# Sequence variants of a minibinder against a DUF4926 domain-containing protein

The target is a DUF4926 domain-containing protein from Cyanophyceae.

Target sequence: MNLITLHNSVALLEDIETCQFMTDSPIILPKGQVGTVVEIYKNGEAYEVEFSDQDGQAYALVTILAQKLICLHYEKPCLSTVS

Starting binder sequence: SNKRPPTPAELAERQRFKNTFKLRIAIIMKRVKSPEIRQAVENFLDAVDADDFQGMKEAIDFVAREMRTALNRAVLAFLKNFLLVANVIMRN

A model of the two together, with the target as the first chain:
């Protein structure tokens, strides 16, 4: 199950053309670029994704269809059957 | 097809999506000088308010004829992405 929730990290499954945040400067977000989910539309059919640099400054904010994203899991999965 | 009316929650979500797009396209449009491109974007925005997907497509086709500048490409990218997502989230 690939449920994506707010603040999850996601990676692009394809290139997306857009503009740098708050500018008219074009940028291509390449396949594999990682962003953070900041809004969810229609029960997860589309997401608003924020792309930030190493200083935490957003450089792109794009609405992306769920089929173009994969959720990234950094934490060890919960092992409910382990006592 | 959209056979049933959207719920109030769906309408509110769609309005947020439209409003976010309007804010972003307005930033790009500050630098657009072409009266023809400005009119096409106005037509697109009217179509958005009317849920007129054909009108949105027609405006996109017009802007696509003027791909000579990075600014026109940015406009086109924003319109195309909006319509792509709208076909998923604004149709029941």
């Amino acid at each position: 199950m690939n449920l994506i929730t707010l603040h999850n990290s996601v990676a692009l499954l394809e290139d997306i053309e857009t503009c740098q945040f708050m500018t008219d400067s074009p940028i291509i977000l390449p396949k594999g670029q990682v962003g953070t989910v900041v809004e969810i539309y229609k029960n997860g059919e589309a997401y608003e994704v924020e792309f930030s640099d190493q200083d935490g400054q957003a450089y792109a904010l794009v609405t992306i269809l769920a089929q173009k994203l994969i959720c990234l899991h950094y934490e060890k999965p919960c092992l409910s059957t382990v006592s | 097809s959209n056979k049933r009316p959207p719920t109030p929650a769906e309408l509110a979500e769609r309005q947020r999506f439209k409003n976010t797009f309007k804010l972003r396209i307005a930033i790009i449009m500050k630098r657009v000088k072409s009266p023809e491109i400005r009119q096409a974007v106005e037509n697109f925005l009217d179509a958005v308010d009317a849920d007129d997907f054909q009108g949105m497509k027609e405006a996109i086709d017009f802007v696509a004829r003027e791909m000579r500048t990075a600014l026109n490409r940015a406009v086109l990218a924003f319109l195309k992405n909006f319509l792509l997502v709208a076909n998923v989230i604004m149709r029941n």

All structures and binding effects described here come from computation, not measurement.

## 1. Arginine 31 to lysine

Mutating the binder's arginine 31 to lysine leaves predicted affinity essentially unchanged. From helix 1, either side chain rests against target Asp24 and forms a salt bridge with it, as expected when the positive charge is conserved. The starting design remains the parent sequence, which only an improved variant replaces.

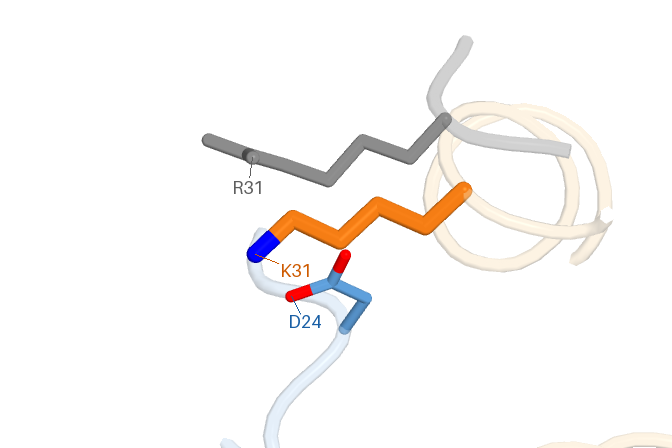
Arginine 31 (gray) to lysine (orange), with target Asp24 in blue. Throughout, dashed lines are the polar contacts of just the one model drawn; the discussion ignores those that don't recur across predictions.

## 2. Isoleucine 89 to phenylalanine

Predicted affinity falls sharply when isoleucine 89, in binder helix 4, becomes phenylalanine. The isoleucine packs against target Tyr41 and Lys42, where a rigid ring may be too bulky, although the variant cannot be placed reliably.

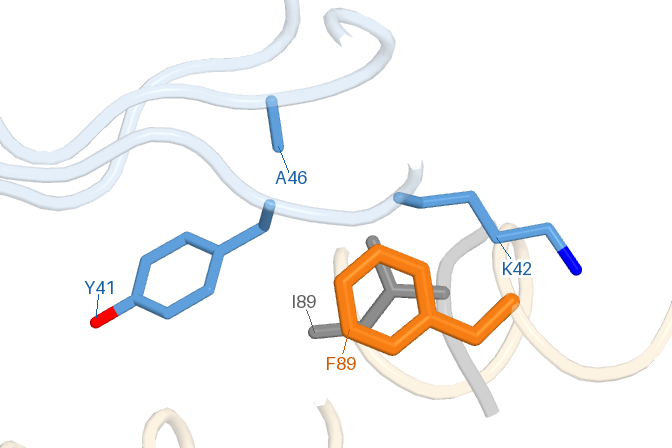
Isoleucine 89 to phenylalanine, with target Tyr41, Lys42 and Ala46.

## 3. Isoleucine 89 to glutamine

Changing the same isoleucine to glutamine is also predicted to diminish binding greatly. The new contacts are uncertain, but a polar amide is probably a poor substitute for hydrocarbon against the target's Tyr41 ring and Lys42 chain.

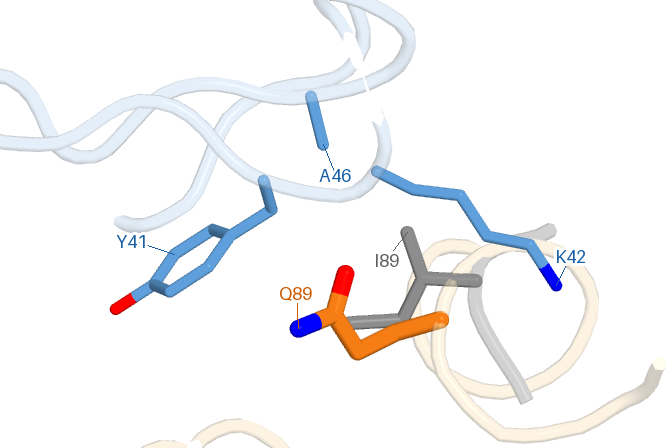
Isoleucine 89 to glutamine, with target Tyr41, Lys42 and Ala46.

## 4. Arginine 16 to proline

With binder arginine 16 mutated to proline, predicted affinity falls. Proline cannot reproduce the salt bridge to target Glu39 and may also distort helix 1. No dependable model of the complex is available to separate these effects.

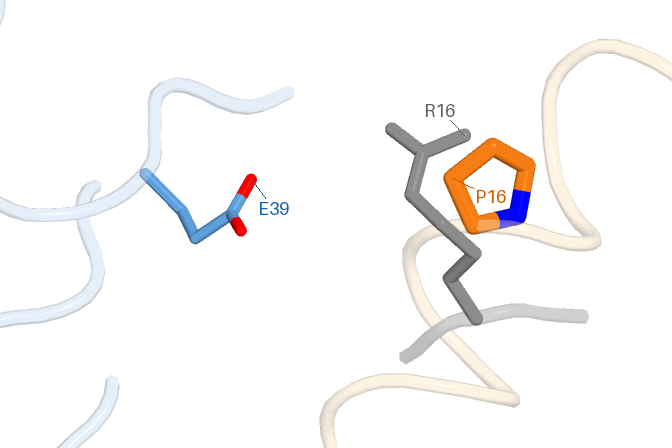
Arginine 16 to proline, beside target Glu39.

## 5. Glutamate 13 to leucine

Mutating glutamate 13 to leucine in binder helix 1 brings a large fall in predicted affinity. The glutamate lies against target Tyr41 and hydrogen-bonds to the Lys42 backbone. Leucine lacks that bonding ability and its branched shape may fit poorly, but its position is too uncertain to establish a cause.

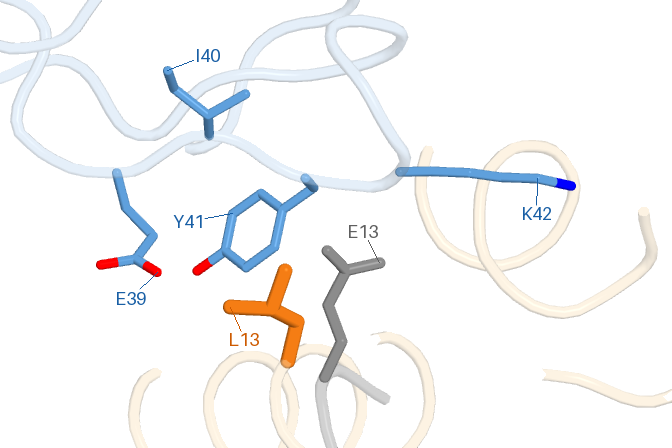
Glutamate 13 to leucine, with target Glu39, Ile40, Tyr41 and Lys42.

## 6. Glutamate 13 to arginine and arginine 31 to histidine

This step pairs glutamate 13 to arginine with arginine 31 to histidine, and predicted affinity falls steeply. One mutation reverses the binder's charge beside target Lys42, while the other probably weakens the salt bridge to target Asp24. The bound arrangement is unresolved, and neither mutation can be blamed alone.

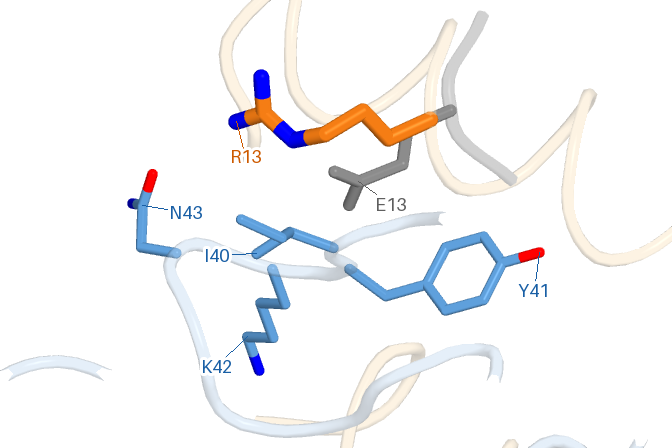
Glutamate 13 to arginine, with target Ile40, Tyr41, Lys42 and Asn43.

## 7. Phenylalanine 17 to serine

The mutation of binder phenylalanine 17 to serine is predicted to diminish binding severely. The ring extends from helix 1 to cover target Tyr41 and Thr63. No clear binding mode emerges for the variant, whose small polar side chain presumably leaves that space unfilled.

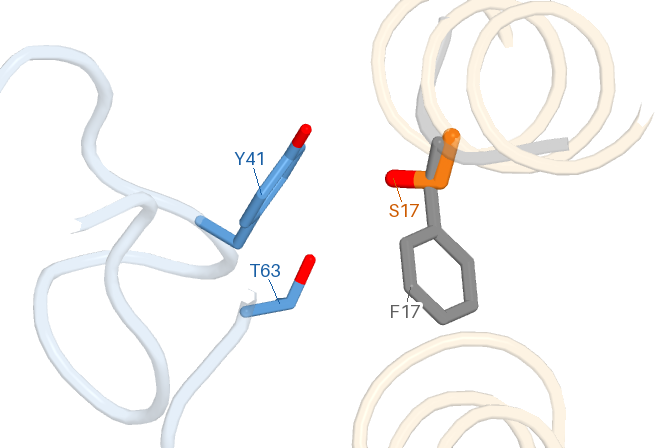
Phenylalanine 17 to serine, overlaid on the parent's pose, with target Tyr41 and Thr63.

## 8. Phenylalanine 17 to leucine

When phenylalanine 17 becomes leucine instead, predicted affinity falls, though less than with serine. This complex is also uncertain, but the ordering suggests that hydrophobic bulk partly replaces the aromatic ring against target Tyr41 and Thr63.

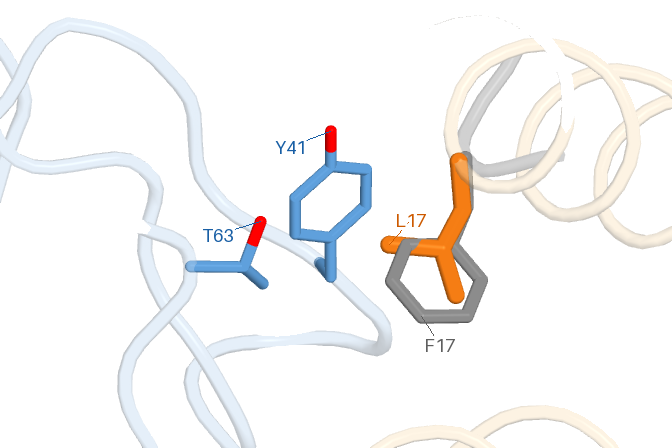
Phenylalanine 17 to leucine, with target Tyr41 and Thr63.

## 9. Asparagine 81 to isoleucine

In binder helix 4, mutating asparagine 81 to isoleucine is predicted to diminish binding. The asparagine hydrogen-bonds to the backbone of Thr63, in a target strand. Isoleucine's side chain cannot do so, which plausibly explains the loss, although the variant's placement is doubtful.

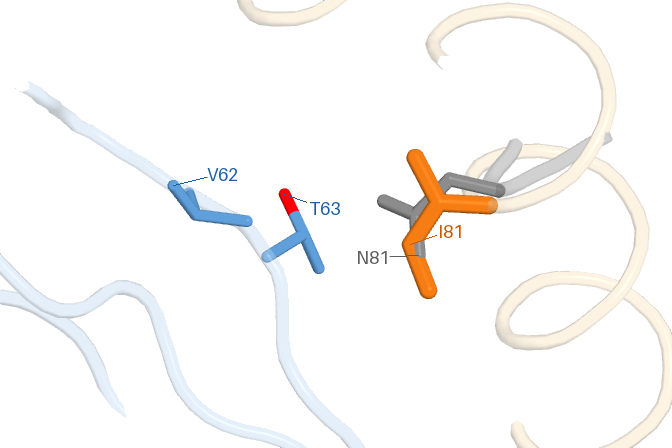
Asparagine 81 to isoleucine, with target Val62 and Thr63.

## 10. Isoleucine 89 to tryptophan

Changing binder isoleucine 89 to tryptophan makes predicted affinity fall far below that of the parent sequence. No trustworthy geometry results, but as with phenylalanine, the site at target Tyr41 and Lys42 seems to suit a compact aliphatic group better than a ring.

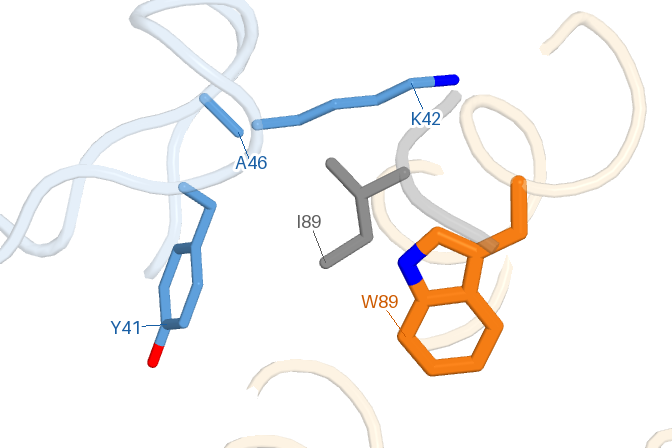
Isoleucine 89 to tryptophan, overlaid on the parent's pose, with target Tyr41, Lys42 and Ala46.

## 11. Alanine 70 to methionine

Predicted affinity holds steady when alanine 70 in binder helix 4 becomes methionine. Both residues touch target Pro26, and binder Ile27 gains a contact with target Thr23. The longer side chain appears tolerated without benefit, so the starting design is still the parent sequence.

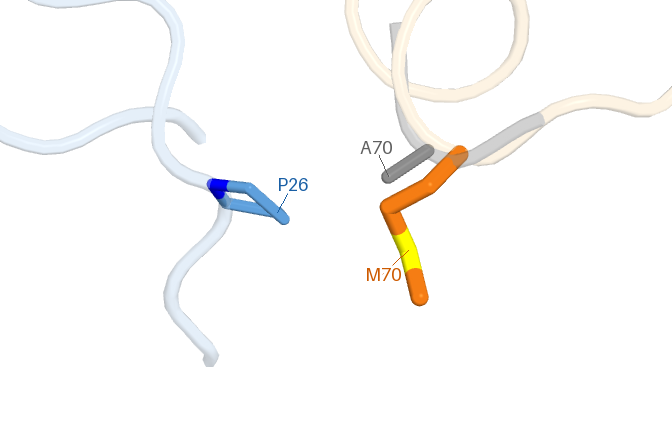
Alanine 70 to methionine, beside target Pro26.

## 12. Threonine 20 to arginine and phenylalanine 78 to methionine

Together, threonine 20 to arginine and phenylalanine 78 to methionine are predicted to boost binding. In binder helix 1, Thr20 only grazes target Tyr41 and Glu48, whereas the longer, positive arginine forms a salt bridge with Glu39 and a hydrogen bond to Tyr41. In helix 4, Met78 preserves the packing against target Cys19. The new polar contacts are a plausible cause, but this step does not separate the mutations. Both enter the parent sequence.

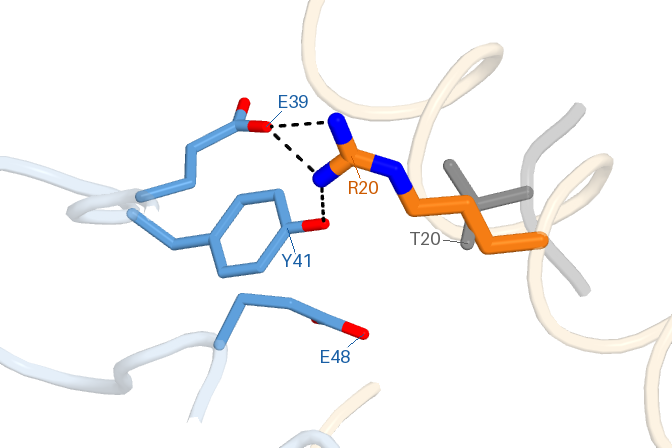
Threonine 20 to arginine, with target Glu39, Tyr41 and Glu48.

## 13. Leucine 84 to phenylalanine

Predicted affinity falls on mutating leucine 84 to phenylalanine in binder helix 4. Either side chain sits against target Leu65, so the contacts do not explain the difference. Leucine is retained.

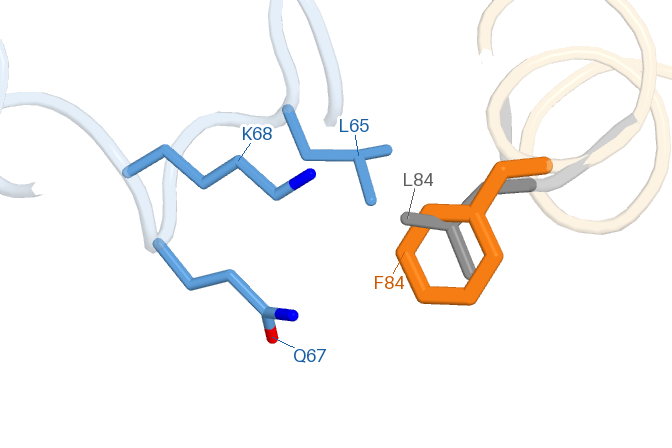
Leucine 84 to phenylalanine, with target Leu65, Gln67 and Lys68.

## 14. Arginine 31 to glycine

With binder arginine 31 changed to glycine, predicted affinity rises markedly. In the current parent sequence, Arg31 leans on target Asp24 without the earlier salt bridge, whereas glycine hydrogen-bonds to Asp24 through its backbone. Binder Arg20 also gains a salt bridge to target Glu48, while Met78 loses contact with target Cys19. Removing the long side chain may let the helix settle closer to the target loop. Gly31 is carried forward.

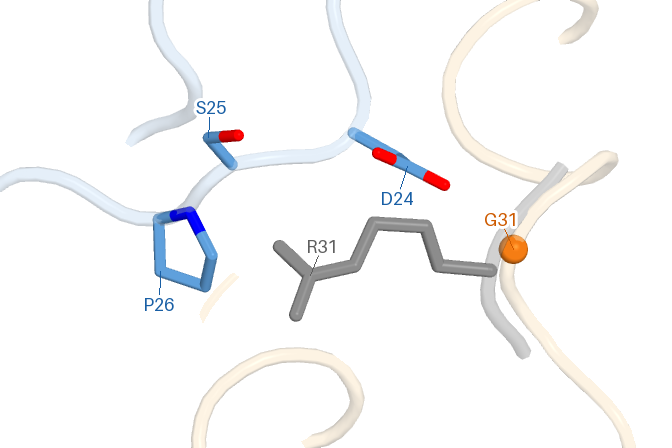
Arginine 31 to glycine, with target Asp24, Ser25 and Pro26.

## 15. Isoleucine 28 to proline

Mutating isoleucine 28 to proline in binder helix 1 is predicted to boost binding. Proline keeps the contact with target Cys19 and adds Thr23. Binder Leu23, Ile27 and Met78 pick up target Met22, Asp24 and Cys19, respectively, although the salt bridge and backbone hydrogen bond gained in step 14 disappear. A proline late in the helix may reshape it to pack better against the target loop. Pro28 joins the parent sequence.

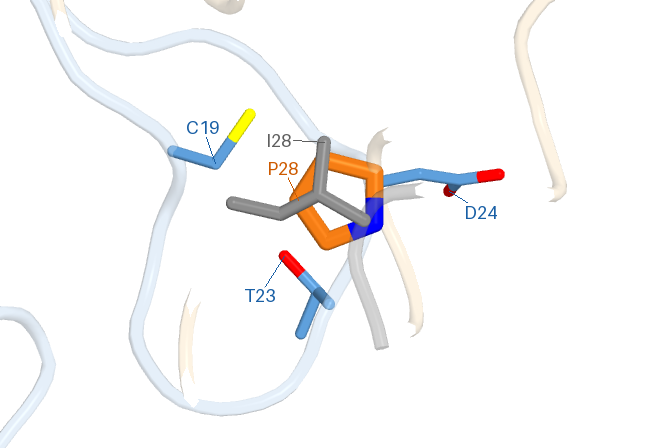
Isoleucine 28 to proline, with target Cys19, Thr23 and Asp24.

## 16. Glutamate 13 to methionine

Changing binder glutamate 13 to methionine has little effect on predicted affinity. Methionine stays against target Tyr41 but gives up the hydrogen bond to the Lys42 backbone, so that bond appears dispensable here. Its flexible chain may fit better than leucine's, or the improved parent sequence may be more forgiving. Glu13 is kept.

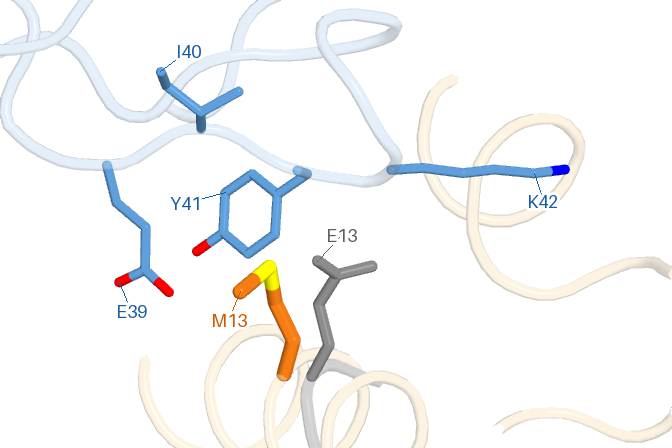
Glutamate 13 to methionine, with target Glu39, Ile40, Tyr41 and Lys42.

## 17. Arginine 20 to valine

Predicted affinity is about the same after binder arginine 20 is mutated to valine. Valine merely brushes target Glu48, the bonds to Glu39 and Tyr41 vanish, and binder Leu23 parts from target Met22. The arginine's contacts thus seem to add little in this background, which cautions against crediting them for step 12. The parent sequence is unchanged.

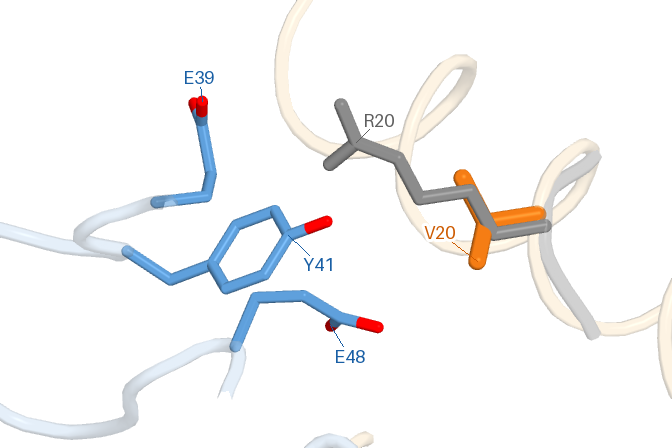
Arginine 20 to valine, with target Glu39, Tyr41 and Glu48.

## The best design and what the predictions favor

The best design carries Arg20, Pro28, Gly31 and Met78, and its predicted affinity is far above that of the starting binder.

Final binder sequence: SNKRPPTPAELAERQRFKNRFKLRIAIPMKGVKSPEIRQAVENFLDAVDADDFQGMKEAIDFVAREMRTALNRAVLAMLKNFLLVANVIMRN

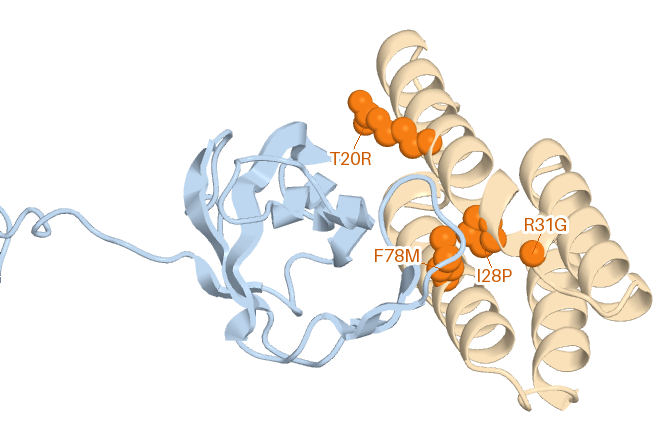
The final complex, with the target in pale blue, the binder in pale orange and side chains that differ from the start as orange spheres.

The predictions favor a binder that lays helices 1 and 4 against the target's strands and adjoining loops. Around target Tyr41, they call for an aromatic ring at binder position 17 and a compact aliphatic side chain at 89. Binder Leu84, Val85 and Val88 extend this nonpolar surface over target Leu65, although the valines are untested. Polar support comes from binder Arg16, paired with target Glu39, and Asn81, bonded to the target's Thr63 backbone. Binder Arg24, also untested, engages target Glu48 and Leu61.

Near the target loop from Met22 to Asp24, shape seems to matter more than charge, with proline favored at binder position 28 and glycine at 31. There is latitude at position 20 (arginine or valine), at 70 (alanine or methionine) and, in the improved background, at 13 (glutamate or methionine). The predictions argue against aromatic rings at 84 or 89, glutamine at 89, smaller side chains at 17, proline at 16, isoleucine at 81, and leucine or possibly arginine at 13.